Mutating an antibody Fv against PqqD

The target was coenzyme PQQ synthesis protein D (PqqD) from Cyanophyceae: MISDNSLIVAKKEQVSSALAGEAVILNLESGVYYGLNPVGASIWNLIQKSTSVREIRDAILEEYNVDFDQCDRDVKALLEQLQDQGMIEVQHETAA

The starting Fv, numbered sequentially along each chain, was: VH: QVQLVQSGAEVKKPGASVKVSCKASGYGSDQYNANWVRQAPGQGLEWMGEILFLFDQAYYDEKFQGRVTMTRDTSISTAYMELSRLRSDDTAVYYCARDDDSDDRSLAYWGQGTTVTVSS VL: DIQMTQSPSFLSASVGDRVTITCRASQSISNYLAWYQQKPEKAPKRLIYKASTLDSGVPSRFSGSGSGTEFTLTISSLQPEDFATYYCQQSYSYPFTFGQGTKLEIK

All structures and outcomes here were computed rather than measured, so read every effect on binding as a prediction.

Step 1, VH D56->G, ranked worse than the starting design, which remained the reference. Aspartate and glycine both only grazed target N37, and VH Q57 gained contact with target L78, so the contacts did not explain the drop. Glycine may have made CDR-H2 too flexible.

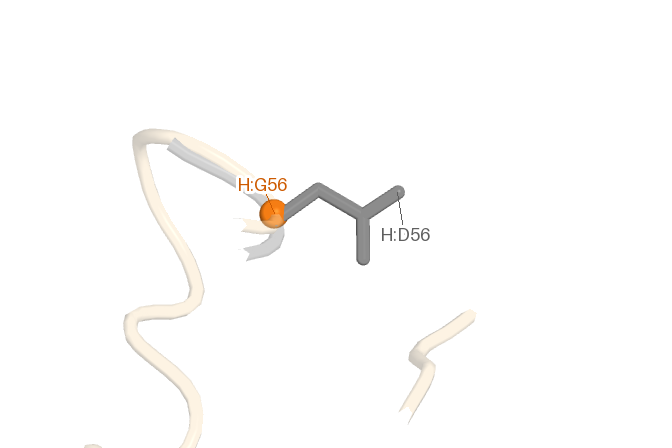
VH D56->G, with no target residue near enough to draw; close-ups show old side chains in gray, new ones in orange and target residues in blue. Throughout, dashed lines are the polar contacts of just the one model drawn; the text follows the consensus of the predictions, so the two can differ.

Step 2 combined VH Q31->L + VH A58->T and ranked worse. The glutamine in CDR-H1 had rested against target D67 and Q70 and made a backbone hydrogen bond to R73, whereas leucine found no stable partner on that polar patch. VH position 58 skimmed target Q81 either way. New contacts from VH Q57 to target L78 and VL Y94 to target E80 evidently did not compensate.

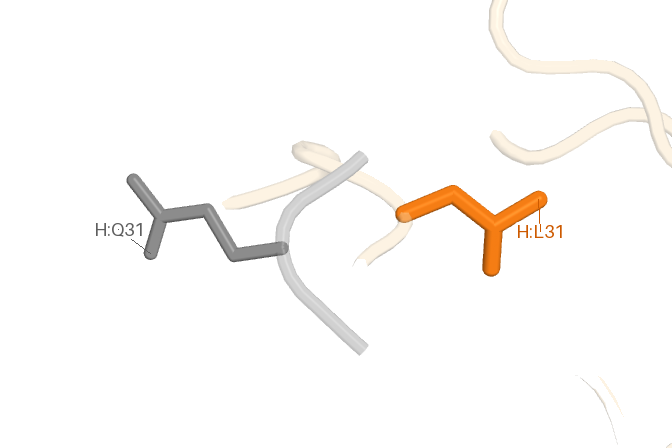
VH Q31->L, with the old binder overlaid on the new pose and no target residue close enough to draw.

In step 3, VH L52->D ranked far worse. This CDR-H2 leucine had lain against A77 and L78 on a target helix, and the variant could not be placed reliably. Burying a carboxylate against those nonpolar side chains was probably costly.

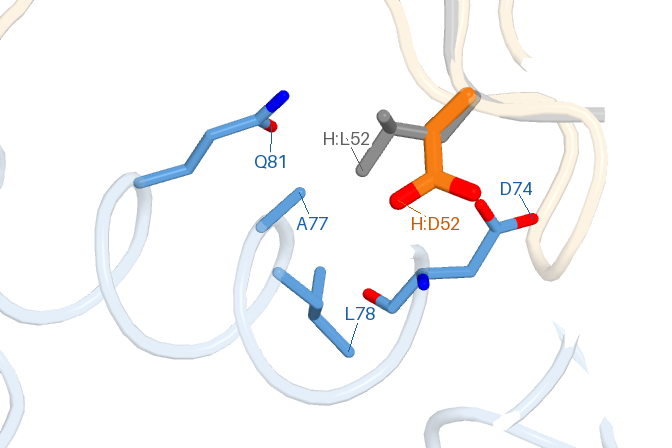
VH L52->D overlaid on the earlier pose, beside target D74, A77, L78 and Q81.

Step 4, VH D101->T + VH R105->P in CDR-H3, ranked about the same and was not kept. Threonine removed a negative charge close to target D69. Proline touched target R73 but gave up the arginine's contact with A77 and salt bridge to E80. Elsewhere, VH E50 gained a salt bridge to target R73, while VH Q31 lost its contacts. The gains and losses may have cancelled.

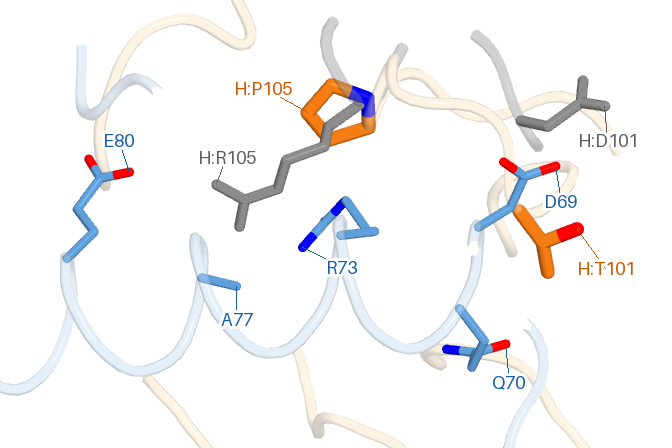
VH D101->T + VH R105->P, with target D69, Q70, R73, A77 and E80.

With VH L54->D in step 5, the design ranked far worse. The leucine had nestled against target V39 and D74, with backbone hydrogen bonds to N37 and D74. No dependable complex emerged for the variant. Aspartate likely lost the hydrophobic contact and was repelled by target D74.

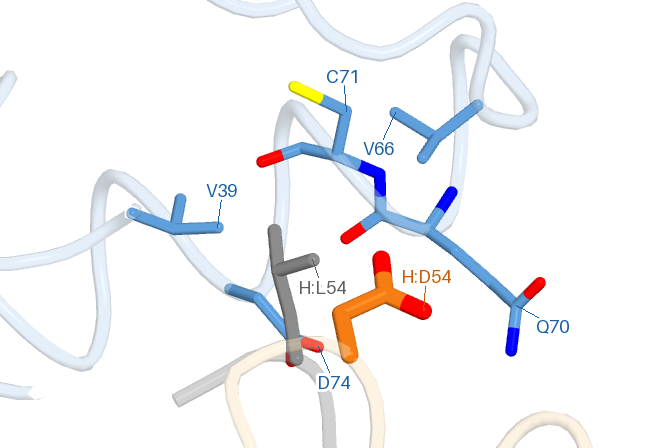
VH L54->D among target V39, V66, Q70, C71 and D74.

Step 6 tried VH L52->W, which ranked far worse and left the binding geometry uncertain. Tryptophan kept the position hydrophobic but was probably too large for the space beside target A77 and L78. Together with the aspartate result, this suggested that both size and polarity mattered here.

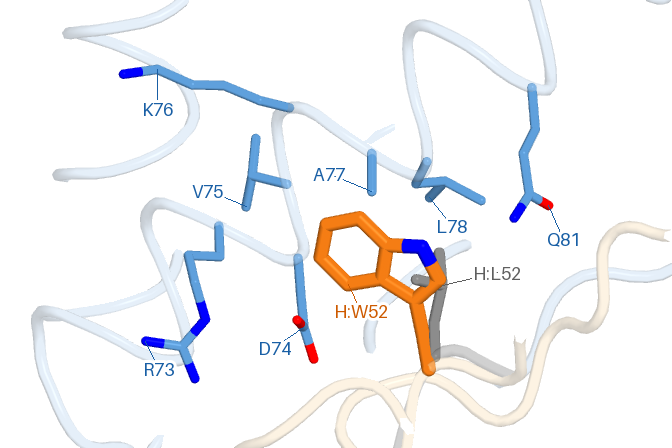
VH L52->W overlaid on the earlier pose, with target R73 through L78 and Q81.

Step 7, VH Q31->L + VL Y94->S, ranked far worse, with no trustworthy placement. Besides replacing the glutamine facing target D67 and Q70, it removed a CDR-L3 tyrosine that both leaned on and hydrogen-bonded to target Q81. Serine was probably too short to do the same, although neither mutation was tested alone.

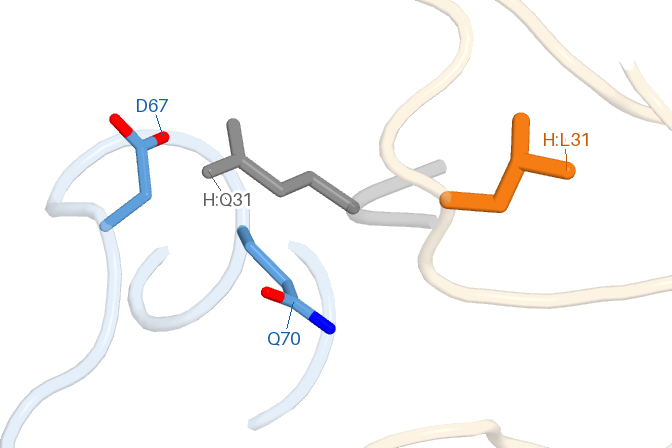
VH Q31->L near target D67 and Q70.

The pair VH L54->Y + VH D101->N ranked far worse in step 8, and its contacts could not be read with confidence. Removing the charge at VH position 101 had been tolerated in the step 4 pair, so the likelier culprit was tyrosine crowding the leucine's site by target V39 and D74.

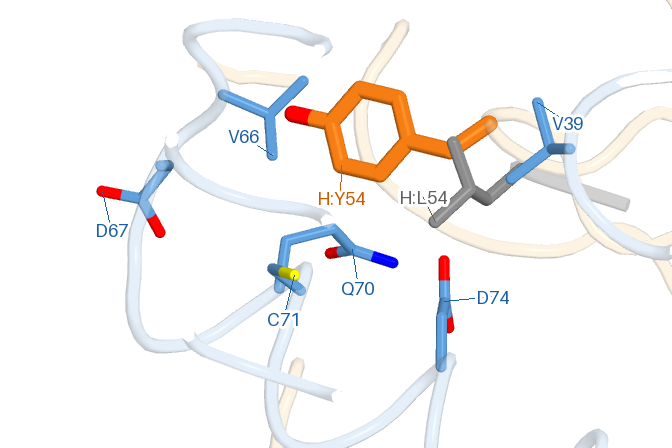
VH L54->Y with target V39, V66, D67, Q70, C71 and D74.

Step 9 introduced VL Y32->F + VL Y92->V and ranked worse. Both tyrosines, in CDR-L1 and CDR-L3 respectively, had touched target M1. Phenylalanine preserved that contact, but valine did not. This hinted that VL position 92 needed a longer reach, though the missing hydroxyl at VL position 32 could also have mattered.

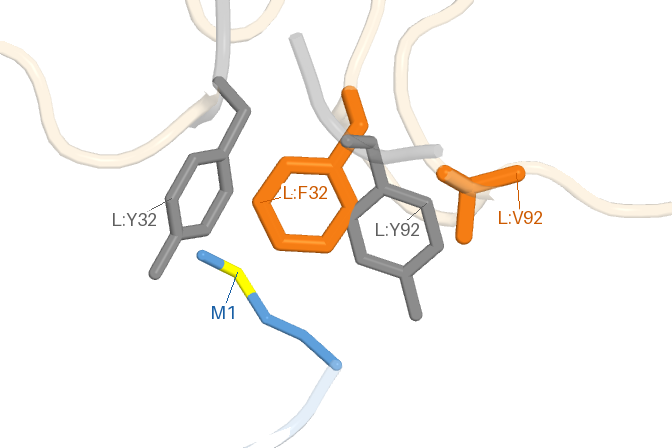
VL Y32->F + VL Y92->V beside target M1.

Step 10, VH Q57->A + VH A58->T, ranked better and became the reference. Before and after, VH position 57 only brushed target G35, L36, L78 and Q81, and VH position 58 only brushed Q81. The changes appeared around them: VH F55 made a backbone-to-backbone hydrogen bond with target N37, VH L52 reached target Q81, and VL Y94 reached target E80. VH D101 no longer sat close to the like charge of target D69, while VH Q31 lost target D67. The pair may have let CDR-H2 settle more snugly, but neither mutation could be credited alone.

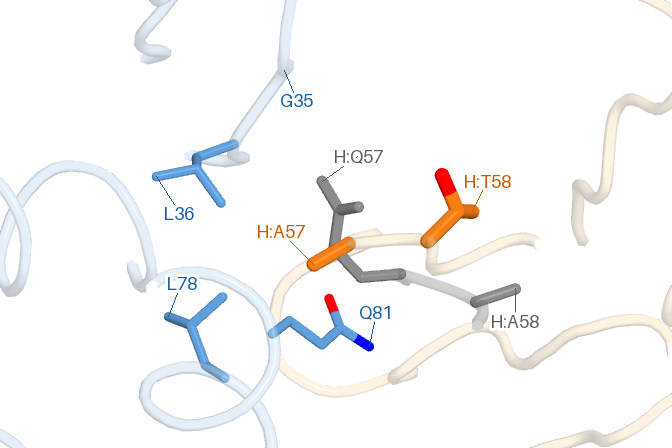
VH Q57->A + VH A58->T, with target G35, L36, L78 and Q81.

Against this new reference, VH F55->L ranked far worse in step 11. The phenylalanine had filled a largely hydrophobic pocket between helices, lined by target V39, G40, I43, D74, V75 and L78. The variant had no convincing fit, suggesting that a smaller, branched side chain could not replace the flat ring.

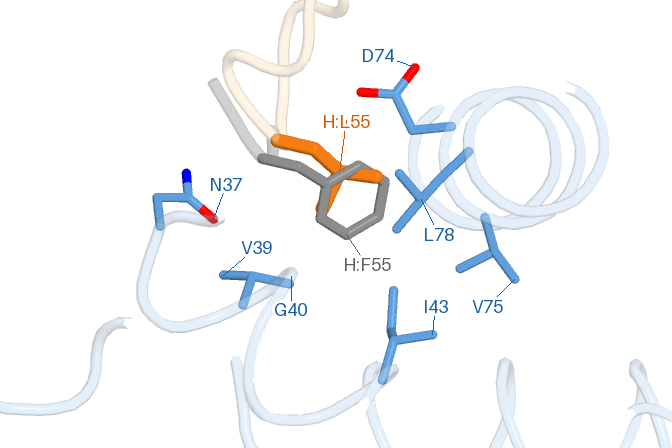
VH F55->L among target N37, V39, G40, I43, D74, V75 and L78.

Step 12 repeated VH D56->G on the current reference, and it ranked far worse. Either residue made only glancing contact with target G35 and N37. However, VH Y59 lost its hydrogen bond and packing with target D84, which instead gained a backbone hydrogen bond with VL Y94. Both glycine results were consistent with the aspartate supporting the loop's shape.

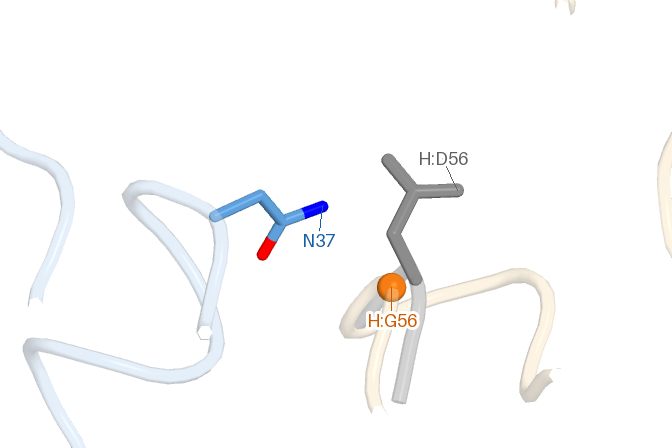
VH D56->G next to target N37.

In step 13, VH Y59->I ranked far worse. The tyrosine had stretched along target Q81, D84 and Q85 and hydrogen-bonded to D84, while isoleucine reached only Q81. VL Y94 also lost its contact with target E80 and its hydrogen bond to Q81. This polar stretch of helix apparently suited a long aromatic side chain tipped with a hydroxyl.

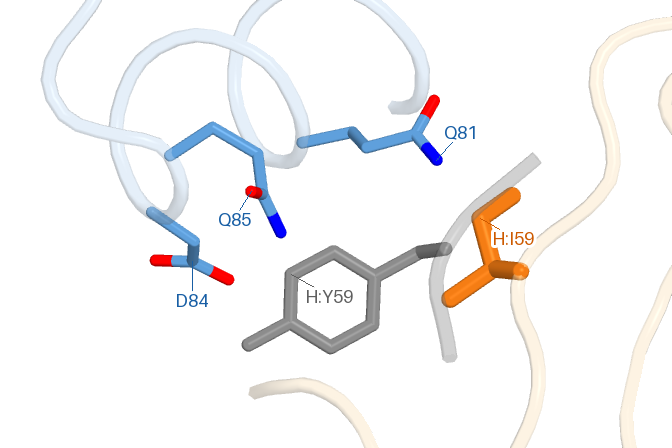
VH Y59->I facing target Q81, D84 and Q85.

Step 14 paired VH L54->Y + VL Y94->Q and ranked far worse, yielding no reliable arrangement. Tyrosine may have been too bulky beside target V39 and D74, and glutamine lacked the ring that had lain across target E80 and Q81. Either or both could have caused the drop.

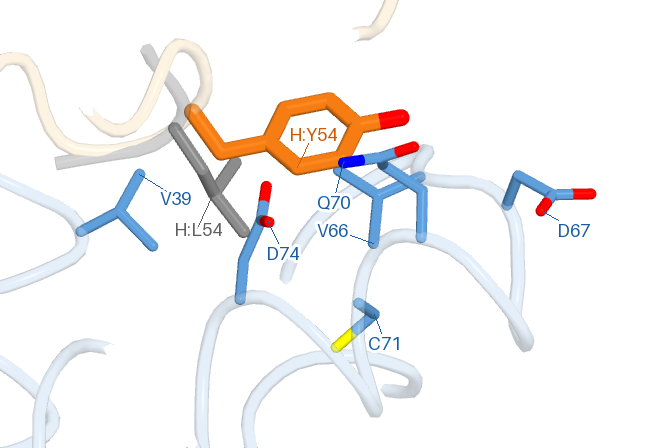
VH L54->Y surrounded by target V39, V66, D67, Q70, C71 and D74.

With VH D99->Q in step 15, the design ranked better and became the reference. This CDR-H3 aspartate had formed a salt bridge with target R73 in the starting design, but by now hardly reached it. Glutamine made no lasting target contact. VH A57 gained contact with target Y34, and VH R105 lost target A77. The contacts gave no clear explanation, though shedding a poorly paired charge may have helped.

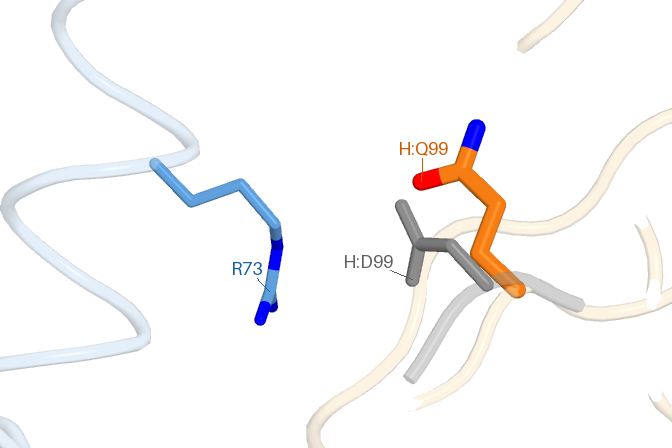
VH D99->Q near target R73.

Step 16, VH Q31->F + VH F55->L, ranked far worse. Phenylalanine at VH position 31 merely skimmed target Q70, without the backbone hydrogen bonds to Q70 and R73. Leucine kept a backbone hydrogen bond to target N37 and touched V39, I43, D74 and L78, but missed G40 and V75, supporting the idea of an underfilled pocket. VH Y32 and VH L54 picked up contacts, but VH N33 lost its hydrogen bond to target D74, VH L52 lost target Q81, and VH A57 lost target Y34.

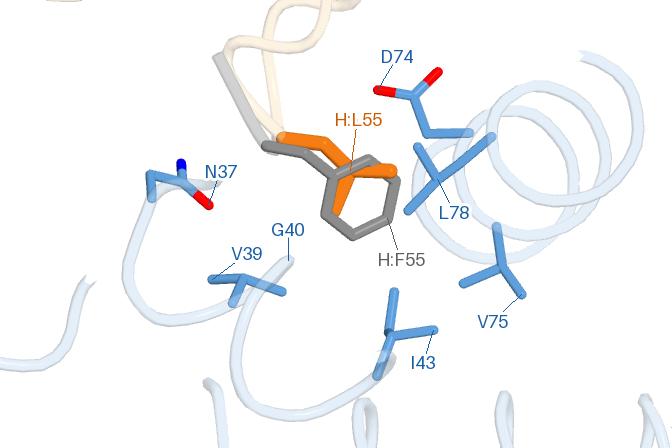
VH F55->L with target N37, V39, G40, I43, D74, V75 and L78.

In step 17, VH E50->S + VH L52->H ranked far worse and could not be positioned with confidence. The glutamate had only brushed target Q81, whereas the leucine had sat against A77, L78 and Q81. A polar ring probably suited that surface poorly, in line with the other replacements of VH L52, although the serine may have contributed.

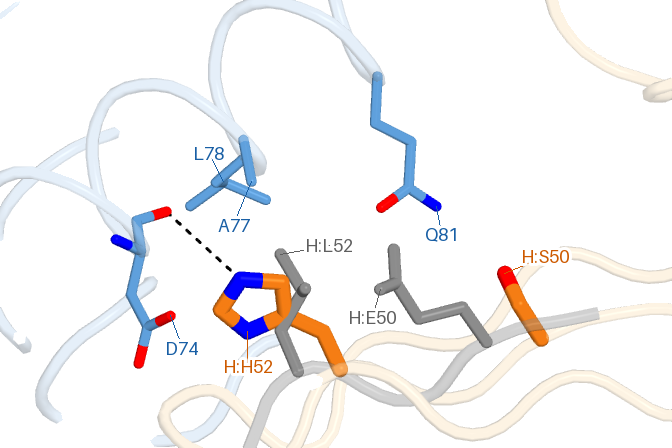
VH E50->S + VH L52->H beside target D74, A77, L78 and Q81.

The best design overall came from step 15 and carried VH Q57->A + VH A58->T + VH D99->Q. It ranked far better than the start and had a confidently predicted interface.

Its sequence was: VH: QVQLVQSGAEVKKPGASVKVSCKASGYGSDQYNANWVRQAPGQGLEWMGEILFLFDATYYDEKFQGRVTMTRDTSISTAYMELSRLRSDDTAVYYCARQDDSDDRSLAYWGQGTTVTVSS VL: DIQMTQSPSFLSASVGDRVTITCRASQSISNYLAWYQQKPEKAPKRLIYKASTLDSGVPSRFSGSGSGTEFTLTISSLQPEDFATYYCQQSYSYPFTFGQGTKLEIK

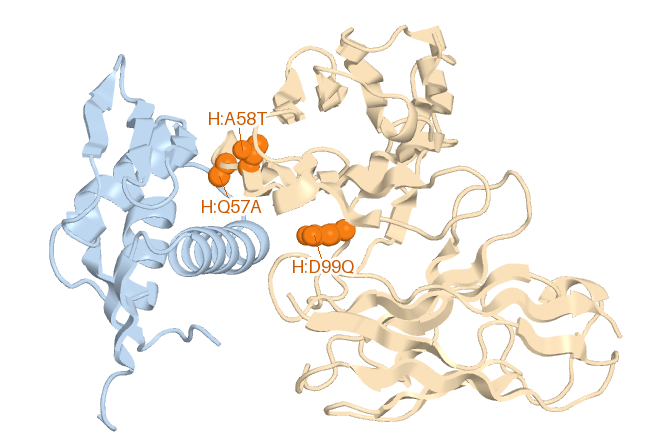
The whole final complex, with the target in pale blue, the binder in pale orange and side chains that differ from the start as orange spheres.

For this target, the predictions favored a closely fitted hydrophobic center in CDR-H2: phenylalanine at VH 55 between the target helices, with its backbone bonded to target N37, leucine at VH 52 against target A77 and L78, and leucine at VH 54 against target V39 and V66. Around it, they favored tyrosine at VH 59 for target D84 and, on evidence from paired mutations only, tyrosines at VL 94 for target Q81 and VL 92 for target M1, plus glutamine at VH 31 near target Q70.

The predicted gains came from lightly contacting positions: alanine and threonine together at VH 57 and 58, and neutral glutamine at VH 99. The changes to avoid, by these predictions, were negative charge or bulky rings at VH 52 and 54, leucine at VH 55, isoleucine at VH 59, and glycine at VH 56, where the aspartate hydrogen-bonded to target N37 in the final model.